# Designing a minibinder against the RNA-binding protein YhbY

The site on YhbY, a ribosome assembly RNA-binding protein from Lactobacillaceae, posed a problem of charge and shape. It was a largely helical surface crowded with arginine and lysine, whose flexible side chains offer both positive tips for salt bridges and hydrocarbon stems for packing. A 74-residue minibinder had to accommodate both.

Target sequence: MKLTGKQKRFLRARANRLRPIFEIGKNGPSAVWLTEIQRALASRELIKVNVLQNSATSLADIQTYIETNSDVVVVQTIGKTLILFKPSNHQNHQEISKKVFSI

Starting binder sequence: GLYFPGVTSYLFLERDDEEYNLEVDPDGKIYKISDIEFDPDADYEAFLSDEDGNEKKLTKEEALKIVEEYERQQ

Structure prediction before any mutation:
């Protein structure tokens, strides 16, 4: 999925208030971890992931893993965090996707 | 003023793969969001956005005014 600059800026603005709800440590990302990420995105659409100081996996490699193994969009990497987006299929959880695709 | 009234405004300064970002609260307090330092010689594209997708493209002079106010608050 490709997002315009305006759509990405909207998502980044919305993400600023989020607290990380997932972490990546020394073992890096995994299929189980990515399944849990996608479960959270099904209700939240936009989440923040923190990369712990003991991680051997770079932000670029984590982004590649996510993009290779899913349809999750990496909106931004900043500091030790990744901002992730996926539209929900559940109408009562589509506030962000309905707004972002209207701009 | 320049900012979106009553809500948080977000400054995005973009070039190539680099972003310098500030958050401006409704009370005028400014926070730096990005990890990079502002480069005054860079040819940034500048945007000011709110949380609802309203956006303005800023001139270099308008963007610099916000950056200078952030630096004054430090």
């Amino acid at each position: 999925m490709k997002l315009t600059g305006k759509q990405k800026r909207f998502l980044r603005a919305r993400a600023n208030r989020l607290r990380p709800i997932f972490e990546i440590g020394k073992n890096g990302p995994s299929a189980v971890w990515l399944t849990e990420i996608q479960r959270a995105l099904a209700s939240r659409e936009l989440i923040k992931v923190n990369v712990l100081q003991n991680s051997a996996t770079s932000l670029a490699d984590i982004q590649t893993y996510i993009e290779t193994n899913s349809d999750v969009v990496v909106v931004q990497t900043i500091g030790k965090t990744l901002i992730l987006f996926k539209p929900s299929n559940h109408q009562n959880h589509q506030e962000i996707s309905k707004k972002v695709f209207s701009i | 003023g320049l900012y979106f009234p009553g809500v948080t405004s977000y400054l995005f300064l973009e070039r190539d793969d680099e972003e310098y970002n500030l958050e401006v609260d409704p009370d005028g307090k400014i926070y730096k969001i990005s990890d990079i330092e502002f480069d005054p010689d860079a040819d940034y594209e500048a945007f000011l956005s709110d949380e609802d997708g309203n956006e303005k493209k800023l001139t270099k002079e308008e963007a610099l005014k916000i950056v200078e106010e952030y630096e004054r608050q430090q």

All structures and outcomes here were computed by a predictive model, and none was verified experimentally. Each variant was compared with the parent sequence, meaning the best design up to that point. Changes always refer to the binder.

## 1. F12I

F12I gave a large predicted loss of affinity. In the parent sequence, F12 on the first strand rested against target R9 and R12, whereas the variant could not be placed reliably. A branched isoleucine probably could not replace the flat ring that lay against those arginines.

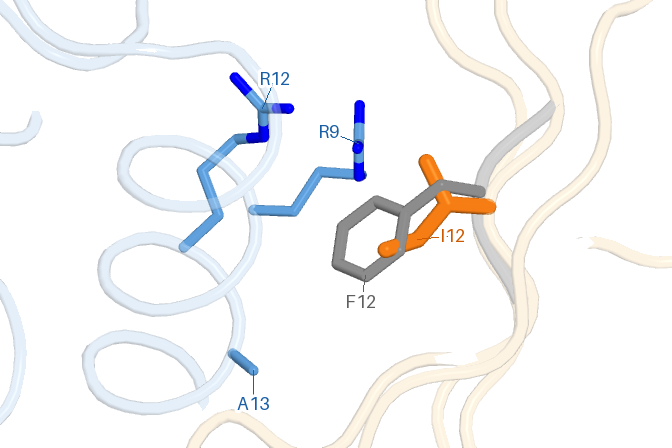
F12I near target R9, R12 and A13, with the old side chain in gray, the new one in orange and target residues in blue. Here and below, any dashes link polar atoms that lie close in one sampled model; the description keeps to bonds found in a majority of the models.

## 2. Y10F/E23S/S49E/G53M

Y10F/E23S/S49E/G53M was predicted to bind far more weakly. Binder Y10 had leaned on target A13 and N16, and E23 had hydrogen bonded to N16, while S49 and G53 only grazed the target. No dependable binding mode emerged. Disturbance around N16 or crowding by the larger side chains could have contributed, but the changes were not separated.

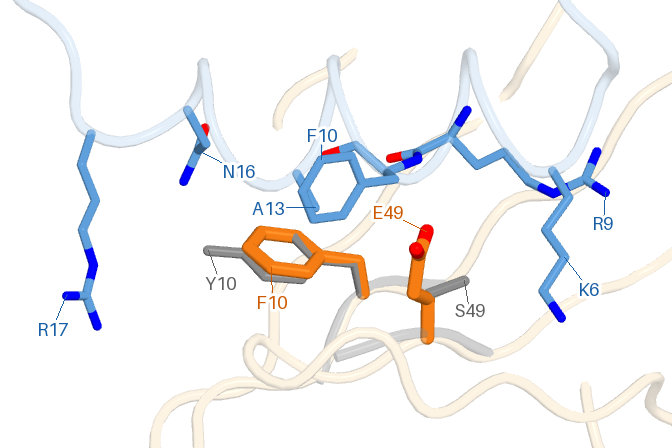
Y10F and S49E, overlaid on the earlier pose, with target K6, R9, F10, A13, N16 and R17.

## 3. E55Y

E55Y was expected to reduce affinity sharply. E55, on the fifth strand, had lain against target K6 and formed a salt bridge with R9. Tyrosine removed the charge and added bulk, either of which might explain why the variant found no clear position on the target.

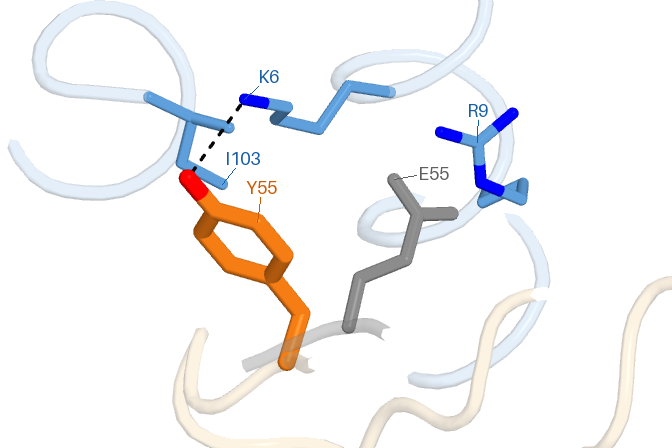
E55Y with target K6, R9 and I103.

## 4. F12P/E19F/F47G/D50Y

F12P/E19F/F47G/D50Y was predicted to be severely damaging, and its placement was uncertain. Binder F12 and F47 had both contacted target R9, E19 had paired with R12 and hydrogen bonded to Q76, and D50 had brushed A13. Proline and glycine also tend to destabilize strands, so several causes were plausible.

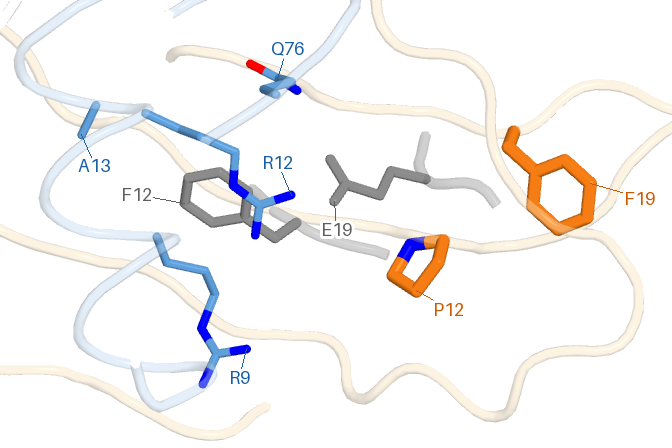
F12P and E19F, overlaid on the earlier pose, with target R9, R12, A13 and Q76.

## 5. E14W/D35F/E51Y/E55D

For E14W/D35F/E51Y/E55D, the prediction was much weaker binding. Binder E14 had formed salt bridges with target R9 and R12, E51 with R17, and E55 with R9, while D35 had hydrogen bonded to the G79 backbone. No convincing complex remained. Exchanging three acids for aromatics probably suited this basic surface poorly, although no single change could be blamed.

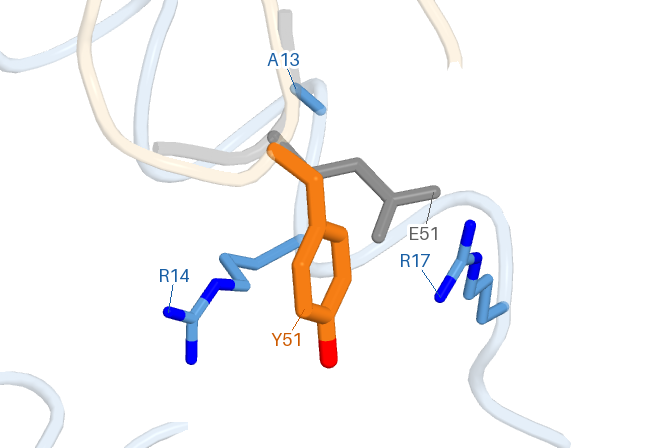
E51Y with target A13, R14 and R17.

## 6. F12Y

F12Y was predicted to weaken binding greatly. The tyrosine still lay against target R9 and R12 and added hydrogen bonds to the backbone of R9 and A13, but binder E23 lost its hydrogen bond to N16. Accommodating the hydroxyl may have shifted the fit, though the contacts did not fully explain so large a loss.

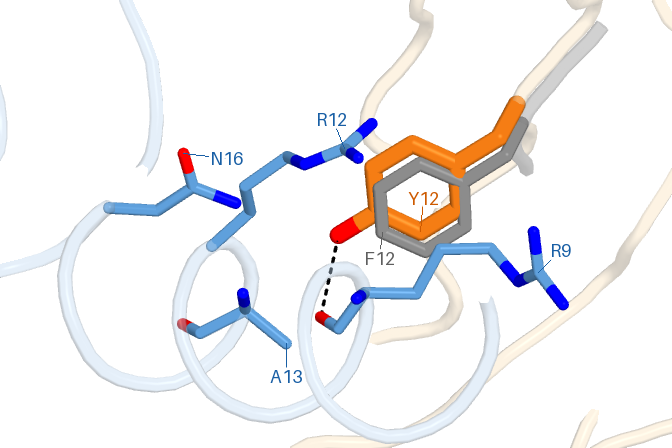
F12Y with target R9, R12, A13 and N16.

## 7. D52N

D52N was predicted to be tolerated, with no clear advantage. This loop residue lost its salt bridge to target R14 but kept its backbone hydrogen bond to K99. Elsewhere, binder E23 paired with R17 and E55 settled against R9, perhaps compensating for the missing charge.

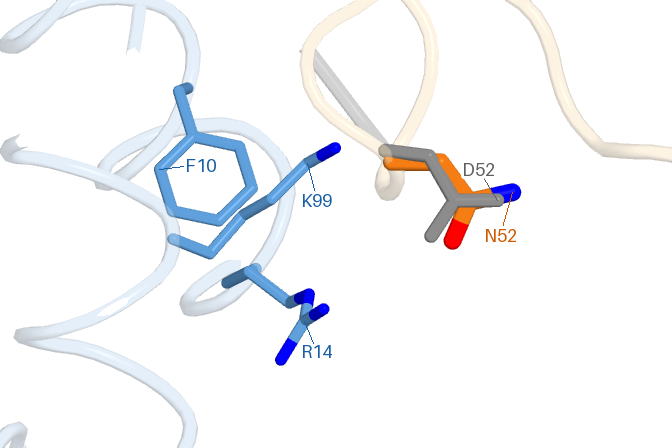
D52N with target F10, R14 and K99.

## 8. F47L

A large predicted loss followed F47L. On the fourth strand, F47 had pressed against target R9, and with leucine the binding mode became uncertain. Hydrophobicity alone was apparently insufficient, which suggested that the arginine favored a broad aromatic face.

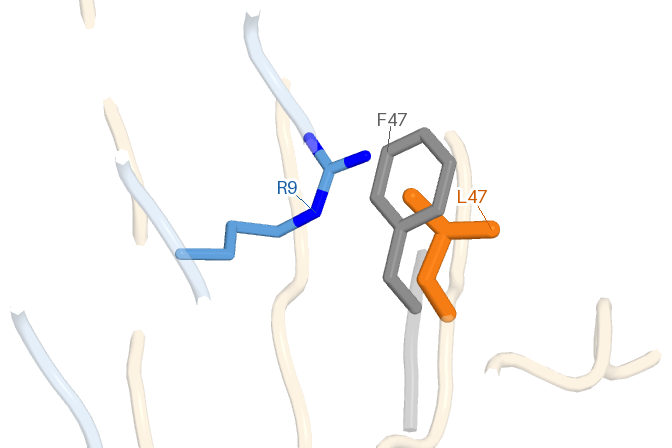
F47L with target R9.

## 9. E51D

E51D left predicted affinity about the same. The shorter loop acid kept both the salt bridge to target R17 and the backbone hydrogen bond to R14, and it now contacted A13. Binder D52 also gained a salt bridge with K99. Either acid seemed to fit, and the parent sequence stayed unchanged.

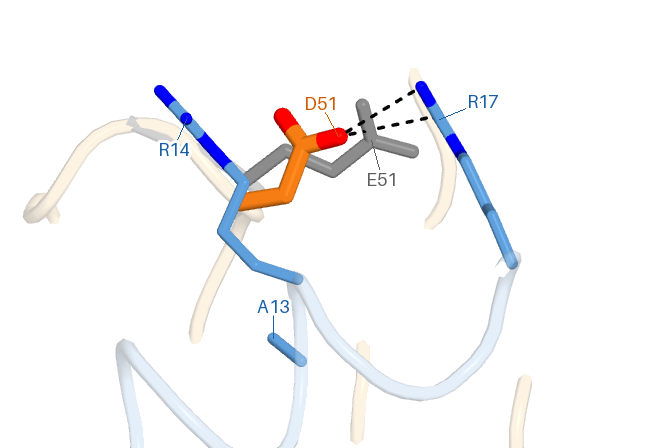
E51D with target A13, R14 and R17.

## 10. T8P

T8P was expected to enhance affinity and was carried forward. The loop threonine had only skimmed target R17, and proline made no lasting target contact. However, binder E23 and D25 both gained salt bridges with R17. Proline may have stiffened the loop or left room for the arginine to reach these acids.

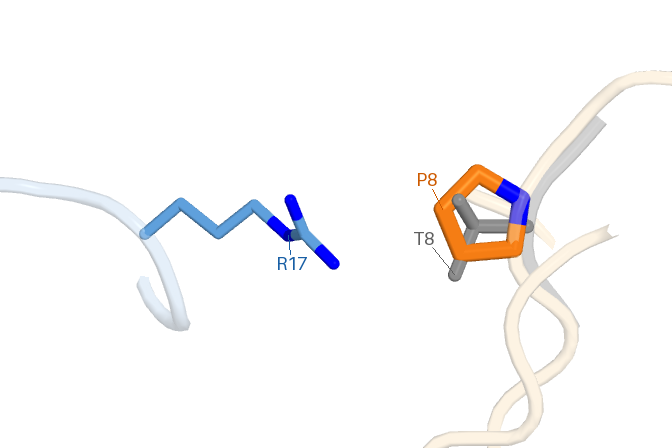
T8P with target R17.

## 11. E55Y

On the parent sequence containing P8, E55Y again brought a large predicted loss. The glutamate had still contacted target K6 and paired with R9, and the tyrosine variant had no trustworthy placement. The repeat supported a need for negative charge or modest size here.

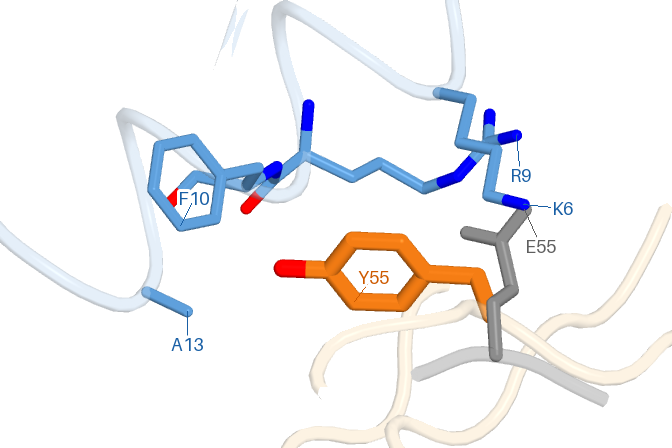
E55Y, overlaid on the earlier pose, with target K6, R9, F10 and A13.

## 12. I36G

I36G was predicted to bind more tightly and joined the parent sequence. Neither residue at this loop position made a persistent target contact, and binder E19 stopped lying against target R12. The contacts did not explain the gain, although glycine might have relaxed the loop beside binder D35.

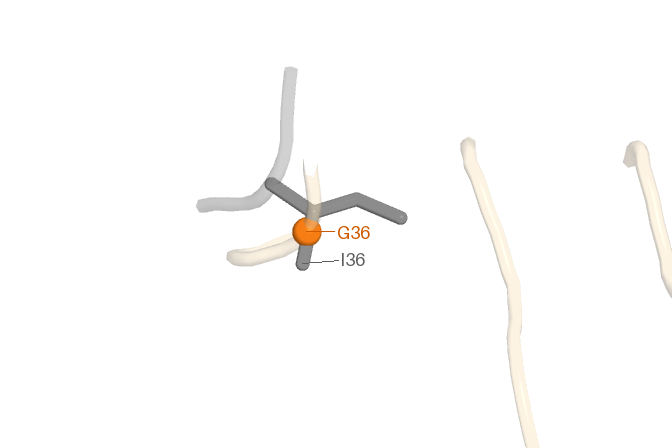
I36G, with no target residue near enough to be drawn.

## 13. V24I

V24I had essentially no predicted effect and was not kept. Neither side chain at this second-strand position engaged the target steadily. Both are β-branched and suit strands, so the extra carbon was probably easy to accommodate.

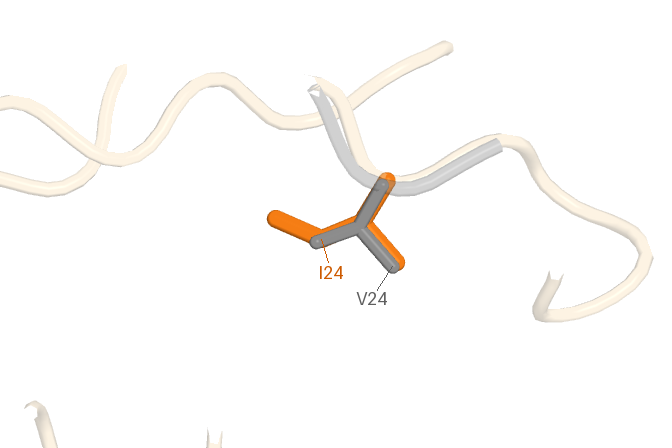
V24I, with no target residue within drawing range.

## 14. I33V

With I33V, predicted affinity was largely unchanged, and the parent sequence stood. Like isoleucine, valine in this loop rested against target N16 and made a backbone hydrogen bond to Q76. Neither contact appeared to need the longer side chain.

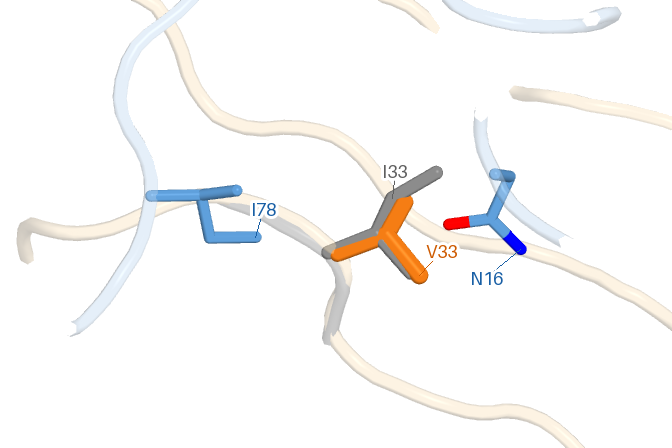
I33V with target N16 and I78.

## 15. E19A/N21V/V24I/I33V

E19A/N21V/V24I/I33V was predicted to strengthen binding, and all four changes were carried forward. On the second strand, A19 gave up the salt bridge to target R12 and only grazed it, while position 21 moved its light contact from Q76 to R12. I24 made no steady target contact. V33 stayed against N16 but lost its backbone hydrogen bond to Q76, and binder Y10 gained a hydrogen bond to N16.

V24I and I33V had each been neutral alone, so the benefit may have come from E19A, N21V or the combination. The E19 salt bridge was evidently dispensable in this setting.

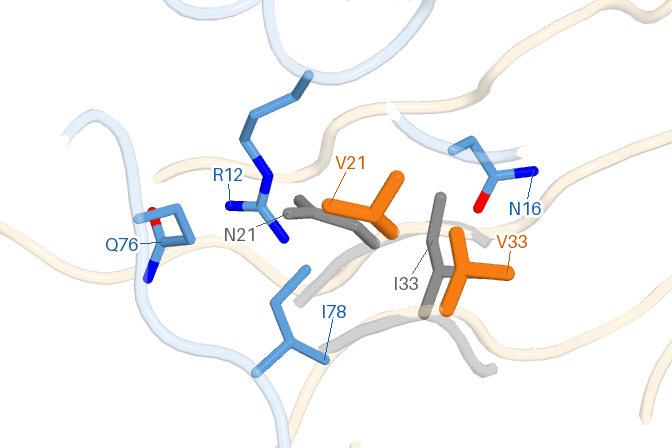
I33V and N21V with target R12, N16, Q76 and I78.

## 16. E55D

E55D was predicted to be neutral and was not retained. Aspartate preserved the contact with target K6 and the salt bridge to R9, although binder D52 lost its salt bridge to R14. Set beside the tyrosine results, this suggested that position 55 favored an acid of either length.

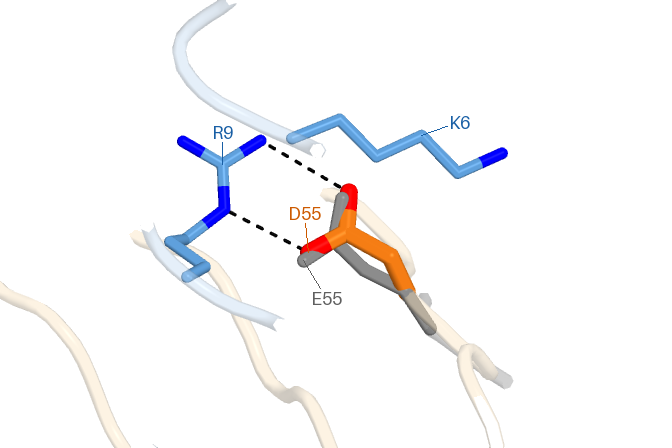
E55D with target K6 and R9.

## 17. E14V

E14V was expected to reduce affinity substantially. E14, on the first strand, had formed a salt bridge with target R9, and the variant could not be positioned with confidence. Valine suits strands, so loss of the charge pair seemed the likelier cause.

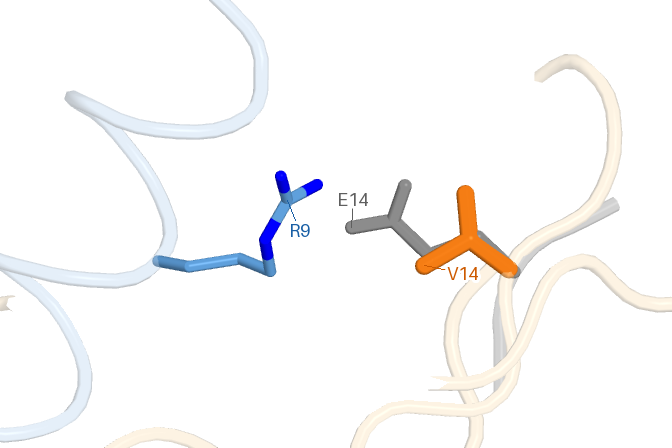
E14V, overlaid on the earlier pose, with target R9.

## 18. F12L/E14R/E51Q/E55V

F12L/E14R/E51Q/E55V was predicted to be highly damaging, with no reliable complex. Binder F12, E14 and E55 had all engaged target R9, while E51 had contacted A13 and hydrogen bonded to R14 through its backbone. Removing a ring and two acids around R9, and adding a positive charge there, probably undid that cluster, though individual contributions were unresolved.

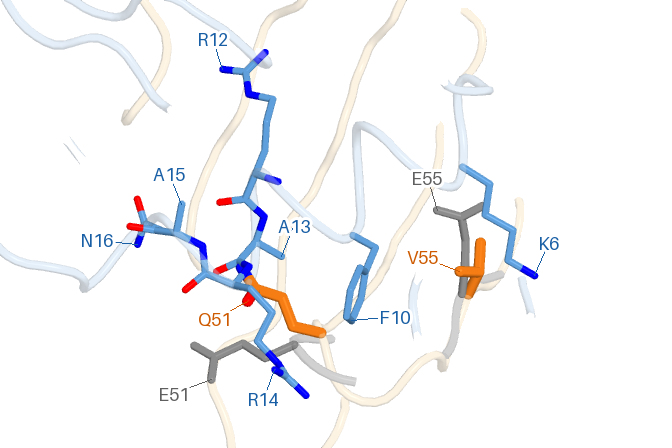
E51Q and E55V, overlaid on the earlier pose, with target K6, F10, R12, A13, R14, A15 and N16.

## What the predictions favor

The best design was variant 15, carrying T8P/E19A/N21V/V24I/I33V/I36G. It was predicted to bind far more tightly than the starting binder, with a confidently modelled interface.

Final binder sequence: GLYFPGVPSYLFLERDDEAYVLEIDPDGKIYKVSDGEFDPDADYEAFLSDEDGNEKKLTKEEALKIVEEYERQQ

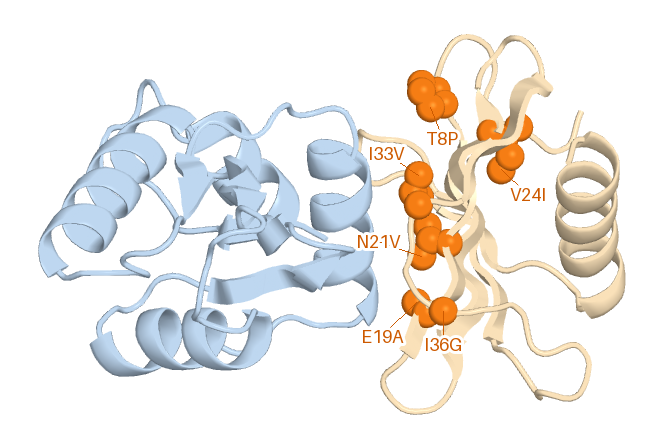
The final complex, with the target in pale blue, the binder in pale orange and side chains that differ from the start as orange spheres.

The predictions favored surrounding target R9 with two phenylalanines, binder F12 and F47, and two acids, E14 and either glutamate or aspartate at 55. F12 also contacted target R12, and position 55 contacted K6. Nearby, binder Y10, E23 and V33 met target N16, and D35 engaged I78 and the G79 backbone, though Y10, E23 and D35 were never changed alone. The binder loop at 51 and 52 reached target A13, R14 and K99, accepting aspartate at 51 or asparagine at 52.

Predicted gains came from around this core, with proline at 8, glycine at 36 and the combined nonpolar changes at 19, 21, 24 and 33. The predictions argued against aliphatic replacements for either phenylalanine, a hydroxyl on the ring at 12, and loss of the acid at 14 or 55.